# A helical minibinder against a DUF1367 family protein

This site on a DUF1367 family protein from Comamonas poses a problem of mixed chemistry. One target helix presents methionine, isoleucine and phenylalanine among glycines that leave its backbone exposed, while a neighboring helix runs into a polar, acidic loop. A binder must cover the nonpolar surface while accommodating the polar groups beside it.

The target sequence, which may be one domain of the protein: MAGIQIVRNPSVQASPADRDVAMRVLLGHIDGLGEDNRKSWRRFLRRLLALEPGGIVEINTKQARLGWYHRKHMALELAFFNTQDKFPQFDRFRDWLKLGAGHVDWVPTINGMVPLPKSTSYSSMEQGEMERFHGHFVDFMRTDYAGTTLWPHLSQTQRIDMVEGILGGFDE

The starting 75-residue minibinder: MKLLKALKAIAEHWEENIPSNPELGAEYKKLLKEFQAAIEKAEAKGKMTKEEKKELFRLSGKVSKLRRKMREAAQ

Here is the predicted structure of the unmutated complex.
Amino acid sequence: MAGIQIVRNPSVQASPADRDVAMRVLLGHIDGLGEDNRKSWRRFLRRLLALEPGGIVEINTKQARLGWYHRKHMALELAFFNTQDKFPQFDRFRDWLKLGAGHVDWVPTINGMVPLPKSTSYSSMEQGEMERFHGHFVDFMRTDYAGTTLWPHLSQTQRIDMVEGILGGFDE
Amino acid sequence: MKLLKALKAIAEHWEENIPSNPELGAEYKKLLKEFQAAIEKAEAKGKMTKEEKKELFRLSGKVSKLRRKMREAAQ
């Protein structure tokens, strides 16, 4: 999400009393989660109210990623990994599925654009990005290519049964 | 359950395709029997909880990990 630019309106004067009321009402409804965040949030609000006329502040927000969603997604990846022999290391399996899901940075090289897998760590992804990656991962695992790669010894029907069995087993 | 049929097919493939490794072959067969027994127990039950599914994948992971170890040691 692009930053939100906020400006102190140079044509409006707010009395100290009006500012105090606004702070009281706002903090009564929206405050920091925990002591450290309460301090930071209140400091930020005071800074906003102290802006010079015409002063500009940019605000960047990031929605907190749900830990259970990340754990569910990783459990699915591990379930796929634990049923196959193609990839001997989990990190190599993850690189492959990230490429298949399109979770990559495109890097220009002398040989053209090359995709590099991106991180999916808790600190590197917001919830919306994680949800999109999860969807692309599911789509990729449902391709004929993915099933053939992971289980070349199974029939196509058995591959479908594996994929849907794994995916269904962790949603409920 | 469709998942159990697929896991059974994997277990059958693993039983038929034992990695060459004289030191670990007995351990492999024992672990694979454990996995097969867990599949058969789940089939007889007709239902699995979420935790039971996780346990089946943990057993599958142990077999898969031992298969990788057997292949690496043979190099």

All structures and effects on binding described here come from calculation rather than experiment. The binder meets the target through its helices 1 and 3. Mutations are always in the binder, and each design is compared with the parent, the best design up to that point.

## Along the target's glycine-bearing helix

The first design, K50E, reverses the charge of a helix 3 lysine that only grazes target G169 and E172. The mutation is predicted to be neutral, and the parent stands. E50 makes no lasting contact, while binder K53 gains a hydrogen bond to the backbone of target G165. Position 50 is probably too peripheral for its charge to matter much.

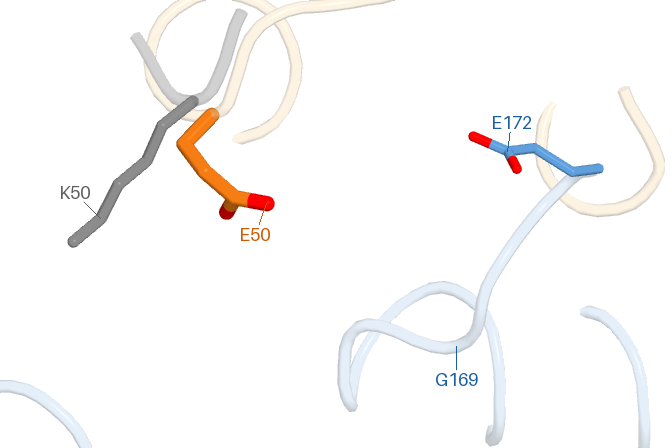
K50E near target G169 and E172, with the old side chain in gray, the new one in orange and target residues in blue. Only one of the repeated predictions is pictured each time, with dashes for its possible hydrogen bonds; only those that persist from model to model count as bonds in the text.

A6E replaces a helix 1 alanine that rests against target D161 and M162. This design comes out far behind in the prediction and is set aside. No reliable binding arrangement emerges, plausibly because glutamate needs more room than a methyl group and brings negative charge close to D161.

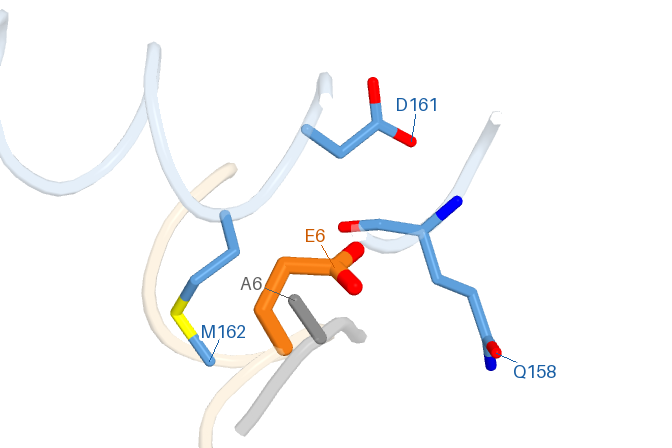
A6E with target Q158, D161 and M162.

I10L+K53R changes a helix 1 isoleucine touching target L154 and M162, along with a helix 3 lysine lying over target G169. The pair is predicted to be damaging and is dropped. Its placement on the target is uncertain, so no contacts explain the loss, and neither mutation can be blamed individually.

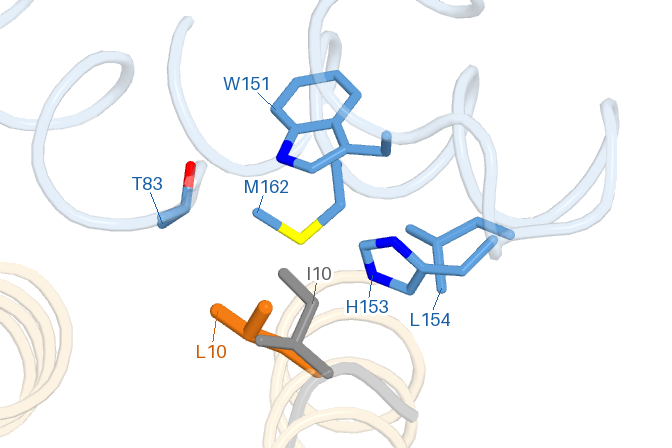
I10L overlaid on the parent's pose, with target T83, W151, H153, L154 and M162.

## The nonpolar center

Binder F57, on helix 3, reaches across two target helices to touch A79, T83, I166 and F170. F57L comes out level in the prediction, leaving the parent in place. Leucine retains only the I166 contact, which suggests that a smaller hydrophobic side chain can serve here without spanning the whole patch.

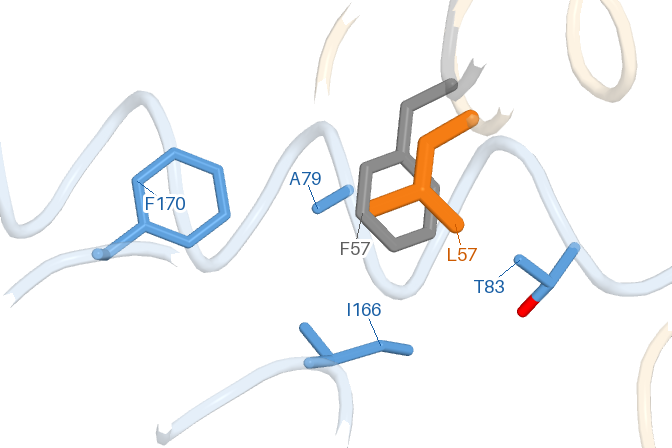
F57L with target A79, T83, I166 and F170.

L3H alters the helix 1 leucine that covers target G165. The mutation is predicted to be tolerated, with no advantage, and is not adopted. Histidine covers the same glycine, so a more polar ring apparently substitutes well enough for leucine.

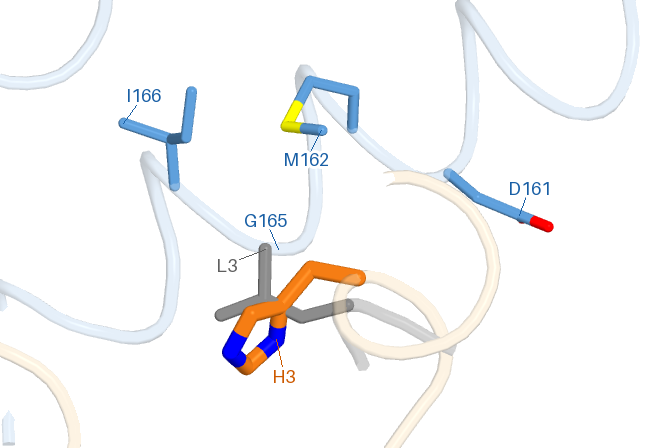
L3H with target D161, M162, G165 and I166.

L3G removes that leucine's side chain from above target G165 altogether. The design falls far behind in the prediction and is discarded. The model finds no dependable pose. Glycine facing glycine would leave a gap, and the added flexibility may also loosen the start of helix 1.

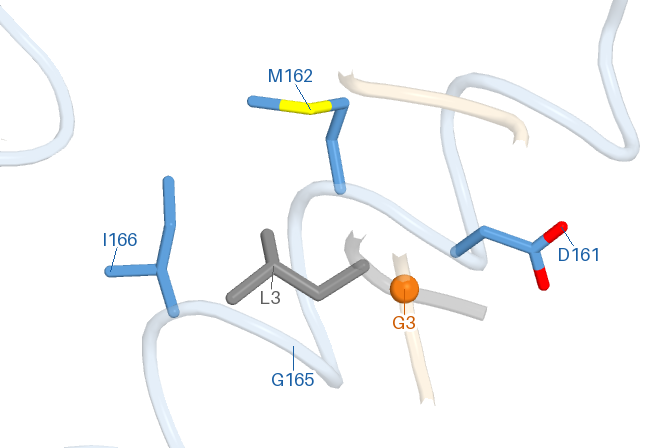
L3G overlaid on the parent's pose, with target D161, M162, G165 and I166.

I10L+S20N pairs leucine at position 10, where isoleucine meets target L154 and M162, with a change to a binder loop serine that has no persistent target contact. It comes out behind in the prediction, so the parent remains. Again the complex is poorly defined. Suspicion falls on I10L, which both of these double mutants share, but it has not been tested alone in this parent.

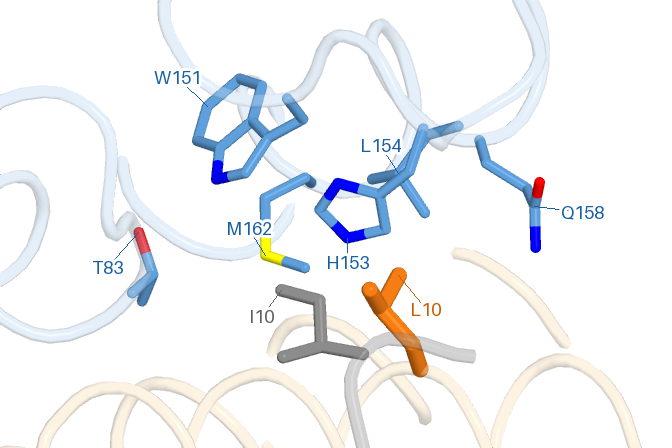
I10L with target T83, W151, H153, L154, Q158 and M162.

## The flanks of the interface

K2G+K53Y replaces two lysines, one on helix 1 against target D161 and the other on helix 3 over target G169. The combination is predicted to be advantageous and becomes the parent. G2 scarcely reaches D161, whereas Y53 lies against G169 and F170 and hydrogen-bonds to the backbone of G165 and I166. Tyrosine suits such a surface, since its ring can lie flat over glycine while its hydroxyl reaches the main chain. It is the likelier contributor, although the two mutations are never separated.

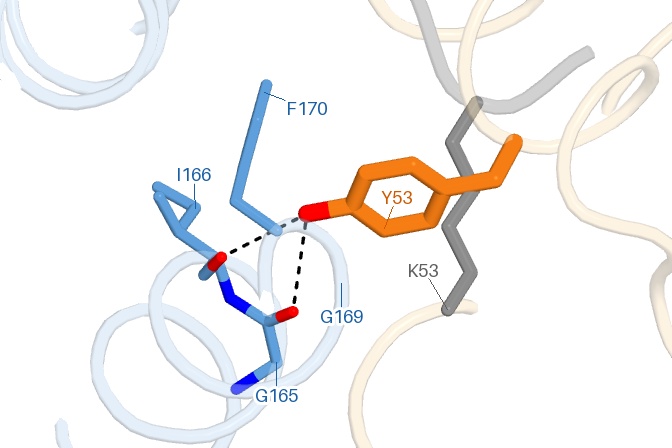
K53Y with target G165, I166, G169 and F170.

Near the end of helix 3, binder R68 lies against target F81 and P88. R68L is predicted to be damaging and is not kept. Leucine touches P88 and D85 but loses F81. Binder G61, S64 and R71 gain hydrogen bonds to the target backbone, while W14 loses its bond to D85 and S64 its packing against N82. Arginine's long reach and polar tip may fit this loop better than a short hydrocarbon branch.

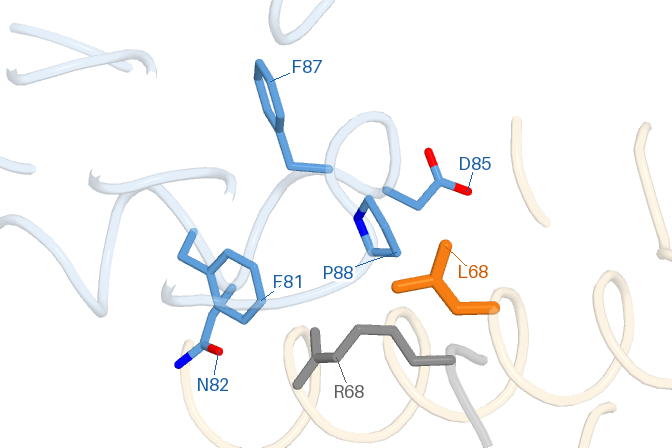
R68L with target F81, N82, D85, F87 and P88.

L7Y+G61Y introduces tyrosines in place of a helix 1 leucine touching target M162 and a helix 3 glycine just within reach of target N82. The prediction puts this design far behind, and it goes no further. No trustworthy complex forms in the model. Either large ring could crowd the interface, and the pair does not reveal which.

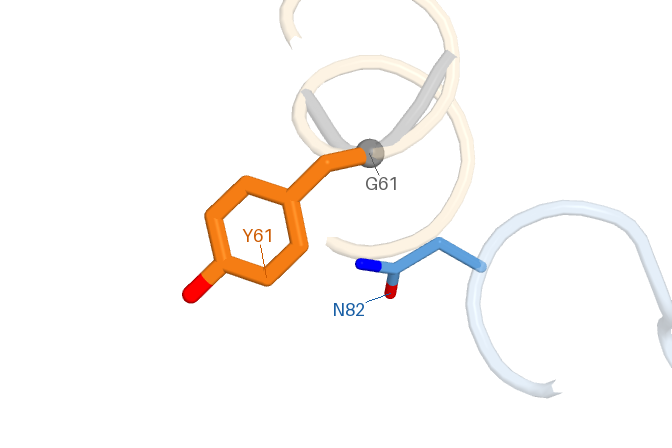
G61Y overlaid on the parent's pose, with target N82.

## Helix 1 around target M162

In the parent, binder L3 contacts target M162 and G165, and binder A6 contacts Q158 and M162. L3T+A6F is predicted to be severely damaging and is abandoned. Its binding mode is unresolved. Phenylalanine may overfill the space at position 6, as glutamate seems to, though the shorter threonine could also leave G165 poorly covered.

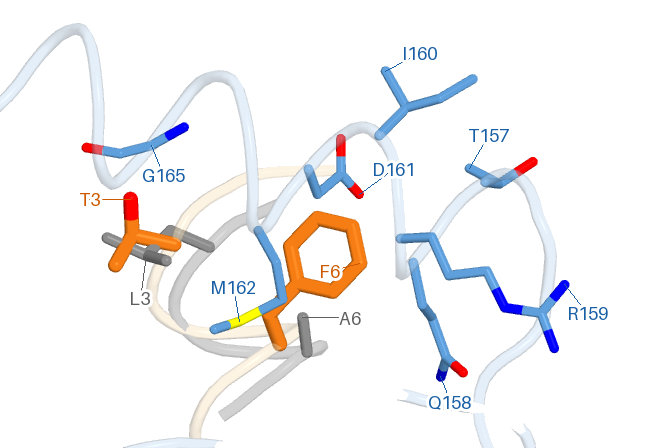
L3T+A6F overlaid on the parent's pose, with target T157, Q158, R159, I160, D161, M162 and G165.

L7V shortens the leucine that leans on target M162. It comes out behind in the prediction, and leucine stays. Valine still touches M162, so the contacts alone do not explain the loss. A looser fit or valine's weaker preference for helices could be responsible.

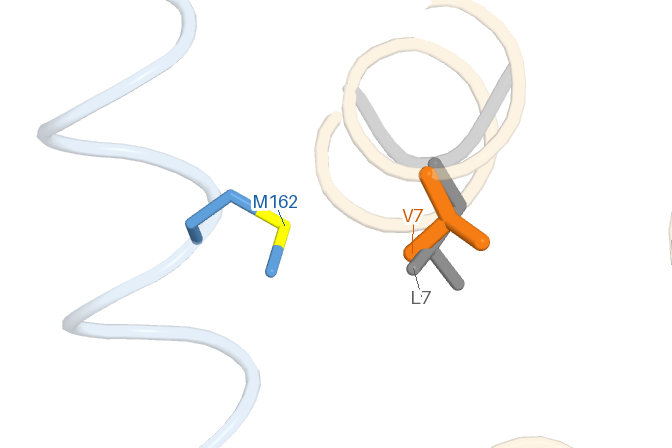
L7V with target M162.

A6H puts a ring in place of the methyl group facing target Q158 and M162. The predicted damage is large, and alanine is retained. The model cannot settle on a pose. Since acidic, aromatic and now polar ring replacements all appear in designs that fall far behind, size is the most economical explanation.

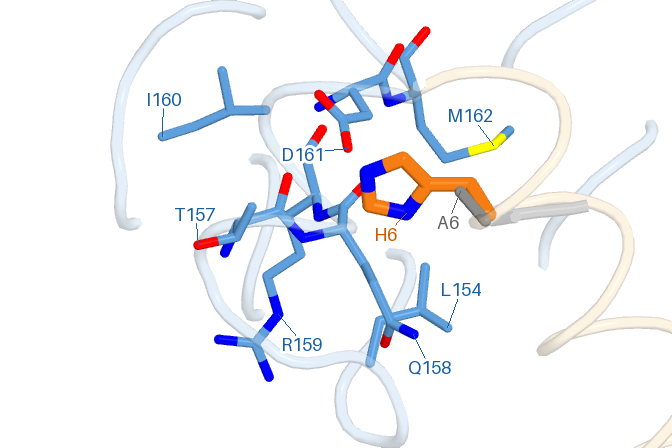
A6H overlaid on the parent's pose, with target L154, T157, Q158, R159, I160, D161 and M162.

L3F enlarges the leucine lying over target M162 and G165. This design comes out ahead in the prediction and takes over as parent. F3 touches the same residues, while binder I10 gains target W151 and binder F57 loses target T83. A broad nonpolar ring probably covers the glycine more fully, consistent with histidine being adequate here and glycine very unfavorable.

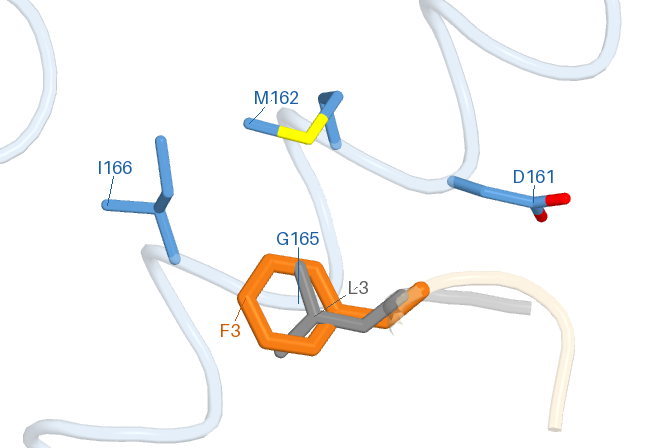
L3F with target D161, M162, G165 and I166.

## Between the polar loop and the nonpolar center

Binder R68 now hydrogen-bonds to target N82 as well as touching F81 and P88. R68Q is predicted to be damaging, so arginine is kept. Glutamine contacts P88 and bonds to its backbone but gives up F81 and N82. New contacts from binder W14, F57 and S60 evidently do not compensate. Both replacements at position 68 lose F81, suggesting that reach matters, although both also remove a positive charge.

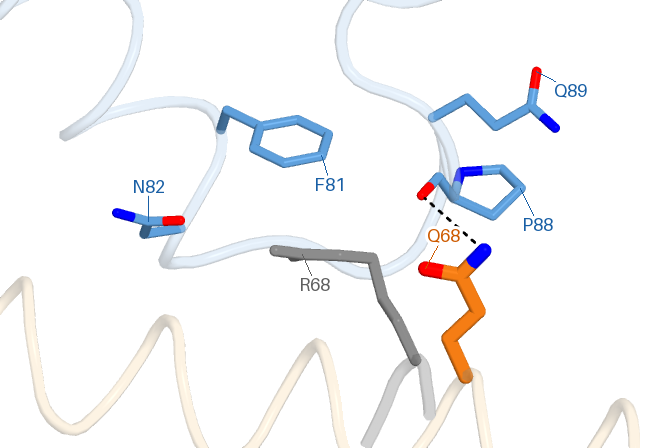
R68Q with target F81, N82, P88 and Q89.

I10L is next made alone, in a parent whose isoleucine touches target W151, L154 and M162. The mutation is predicted to be advantageous and is carried forward. Leucine keeps M162 and exchanges the other partners for T83. Binder F3 also gains target I166, Y53 gains G168 and F57 gains G169, suggesting a small reseating of the binder. The earlier losses with I10L may therefore reflect either its companion mutations or a parent lacking K2G, L3F and K53Y.

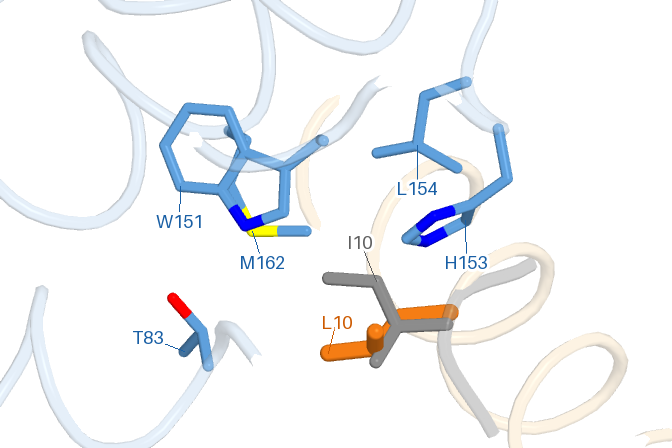
I10L with target T83, W151, H153, L154 and M162.

F57I replaces the ring that now touches target A79, I166, G169 and F170. The design comes out far behind in the prediction, and phenylalanine remains. Isoleucine retains only A79. Binder Y53 gives up G168 for contacts with I166 and F170, including a backbone hydrogen bond to I166. Leucine, tolerated in the starting design, still reached I166, so isoleucine's branching near the backbone may be the problem, though the parents differ.

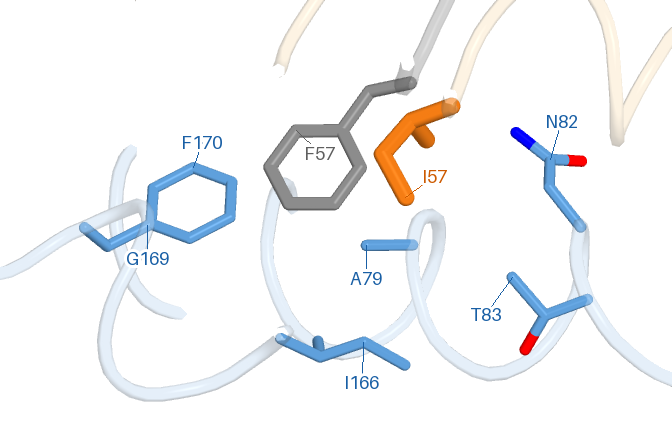
F57I with target A79, N82, T83, I166, G169 and F170.

G61A+R71M changes the glycine that brushes target N82 and a helix 3 arginine that forms a salt bridge with target D85. The pair is predicted to be neutral, and the parent is unchanged. A61 rests against N82, M71 has no stable contact, and Y53 regains a hydrogen bond to the backbone of target G165. The salt bridge may be dispensable because binder R67 also pairs with D85, or the gains may offset its loss.

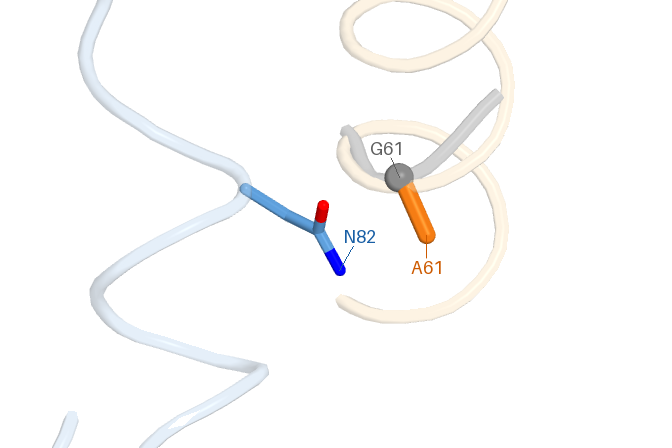
G61A with target N82.

## What the target wants from a binder

The best design overall carries K2G+L3F+I10L+K53Y. It comes out far ahead of the starting design in the prediction, with a confidently modelled interface.

Its sequence: MGFLKALKALAEHWEENIPSNPELGAEYKKLLKEFQAAIEKAEAKGKMTKEEYKELFRLSGKVSKLRRKMREAAQ

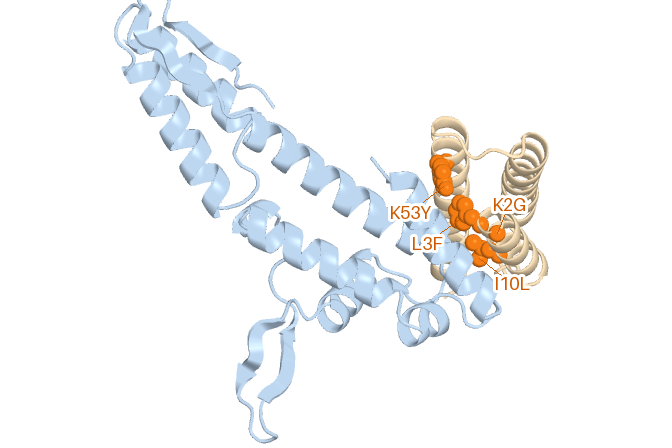
The final complex, with the target in pale blue, the binder in pale orange and side chains that differ from the start as orange spheres.

The predictions favor broad aromatic side chains over the target's glycine-bearing helix: phenylalanine at binder position 3 over G165, phenylalanine at 57 across A79, I166, G169 and F170, and probably tyrosine at 53 over G168 and G169. Around target M162 they favor a small alanine at 6, leucine at 7 and, with those aromatics present, leucine at 10.

At the polar loop, the predictions favor arginine at 68, reaching target F81 and P88. Binder W14, R67 and R71 engage target D85 in the final model, although W14 and R67 are never varied and R71 can be replaced alongside G61A. Position 50 appears indifferent to charge reversal.

The changes to avoid, on these predictions, are enlarging position 6, removing the side chain at 3, placing valine at 7 or isoleucine at 57, shortening 68, and introducing tyrosines at 7 and 61 together.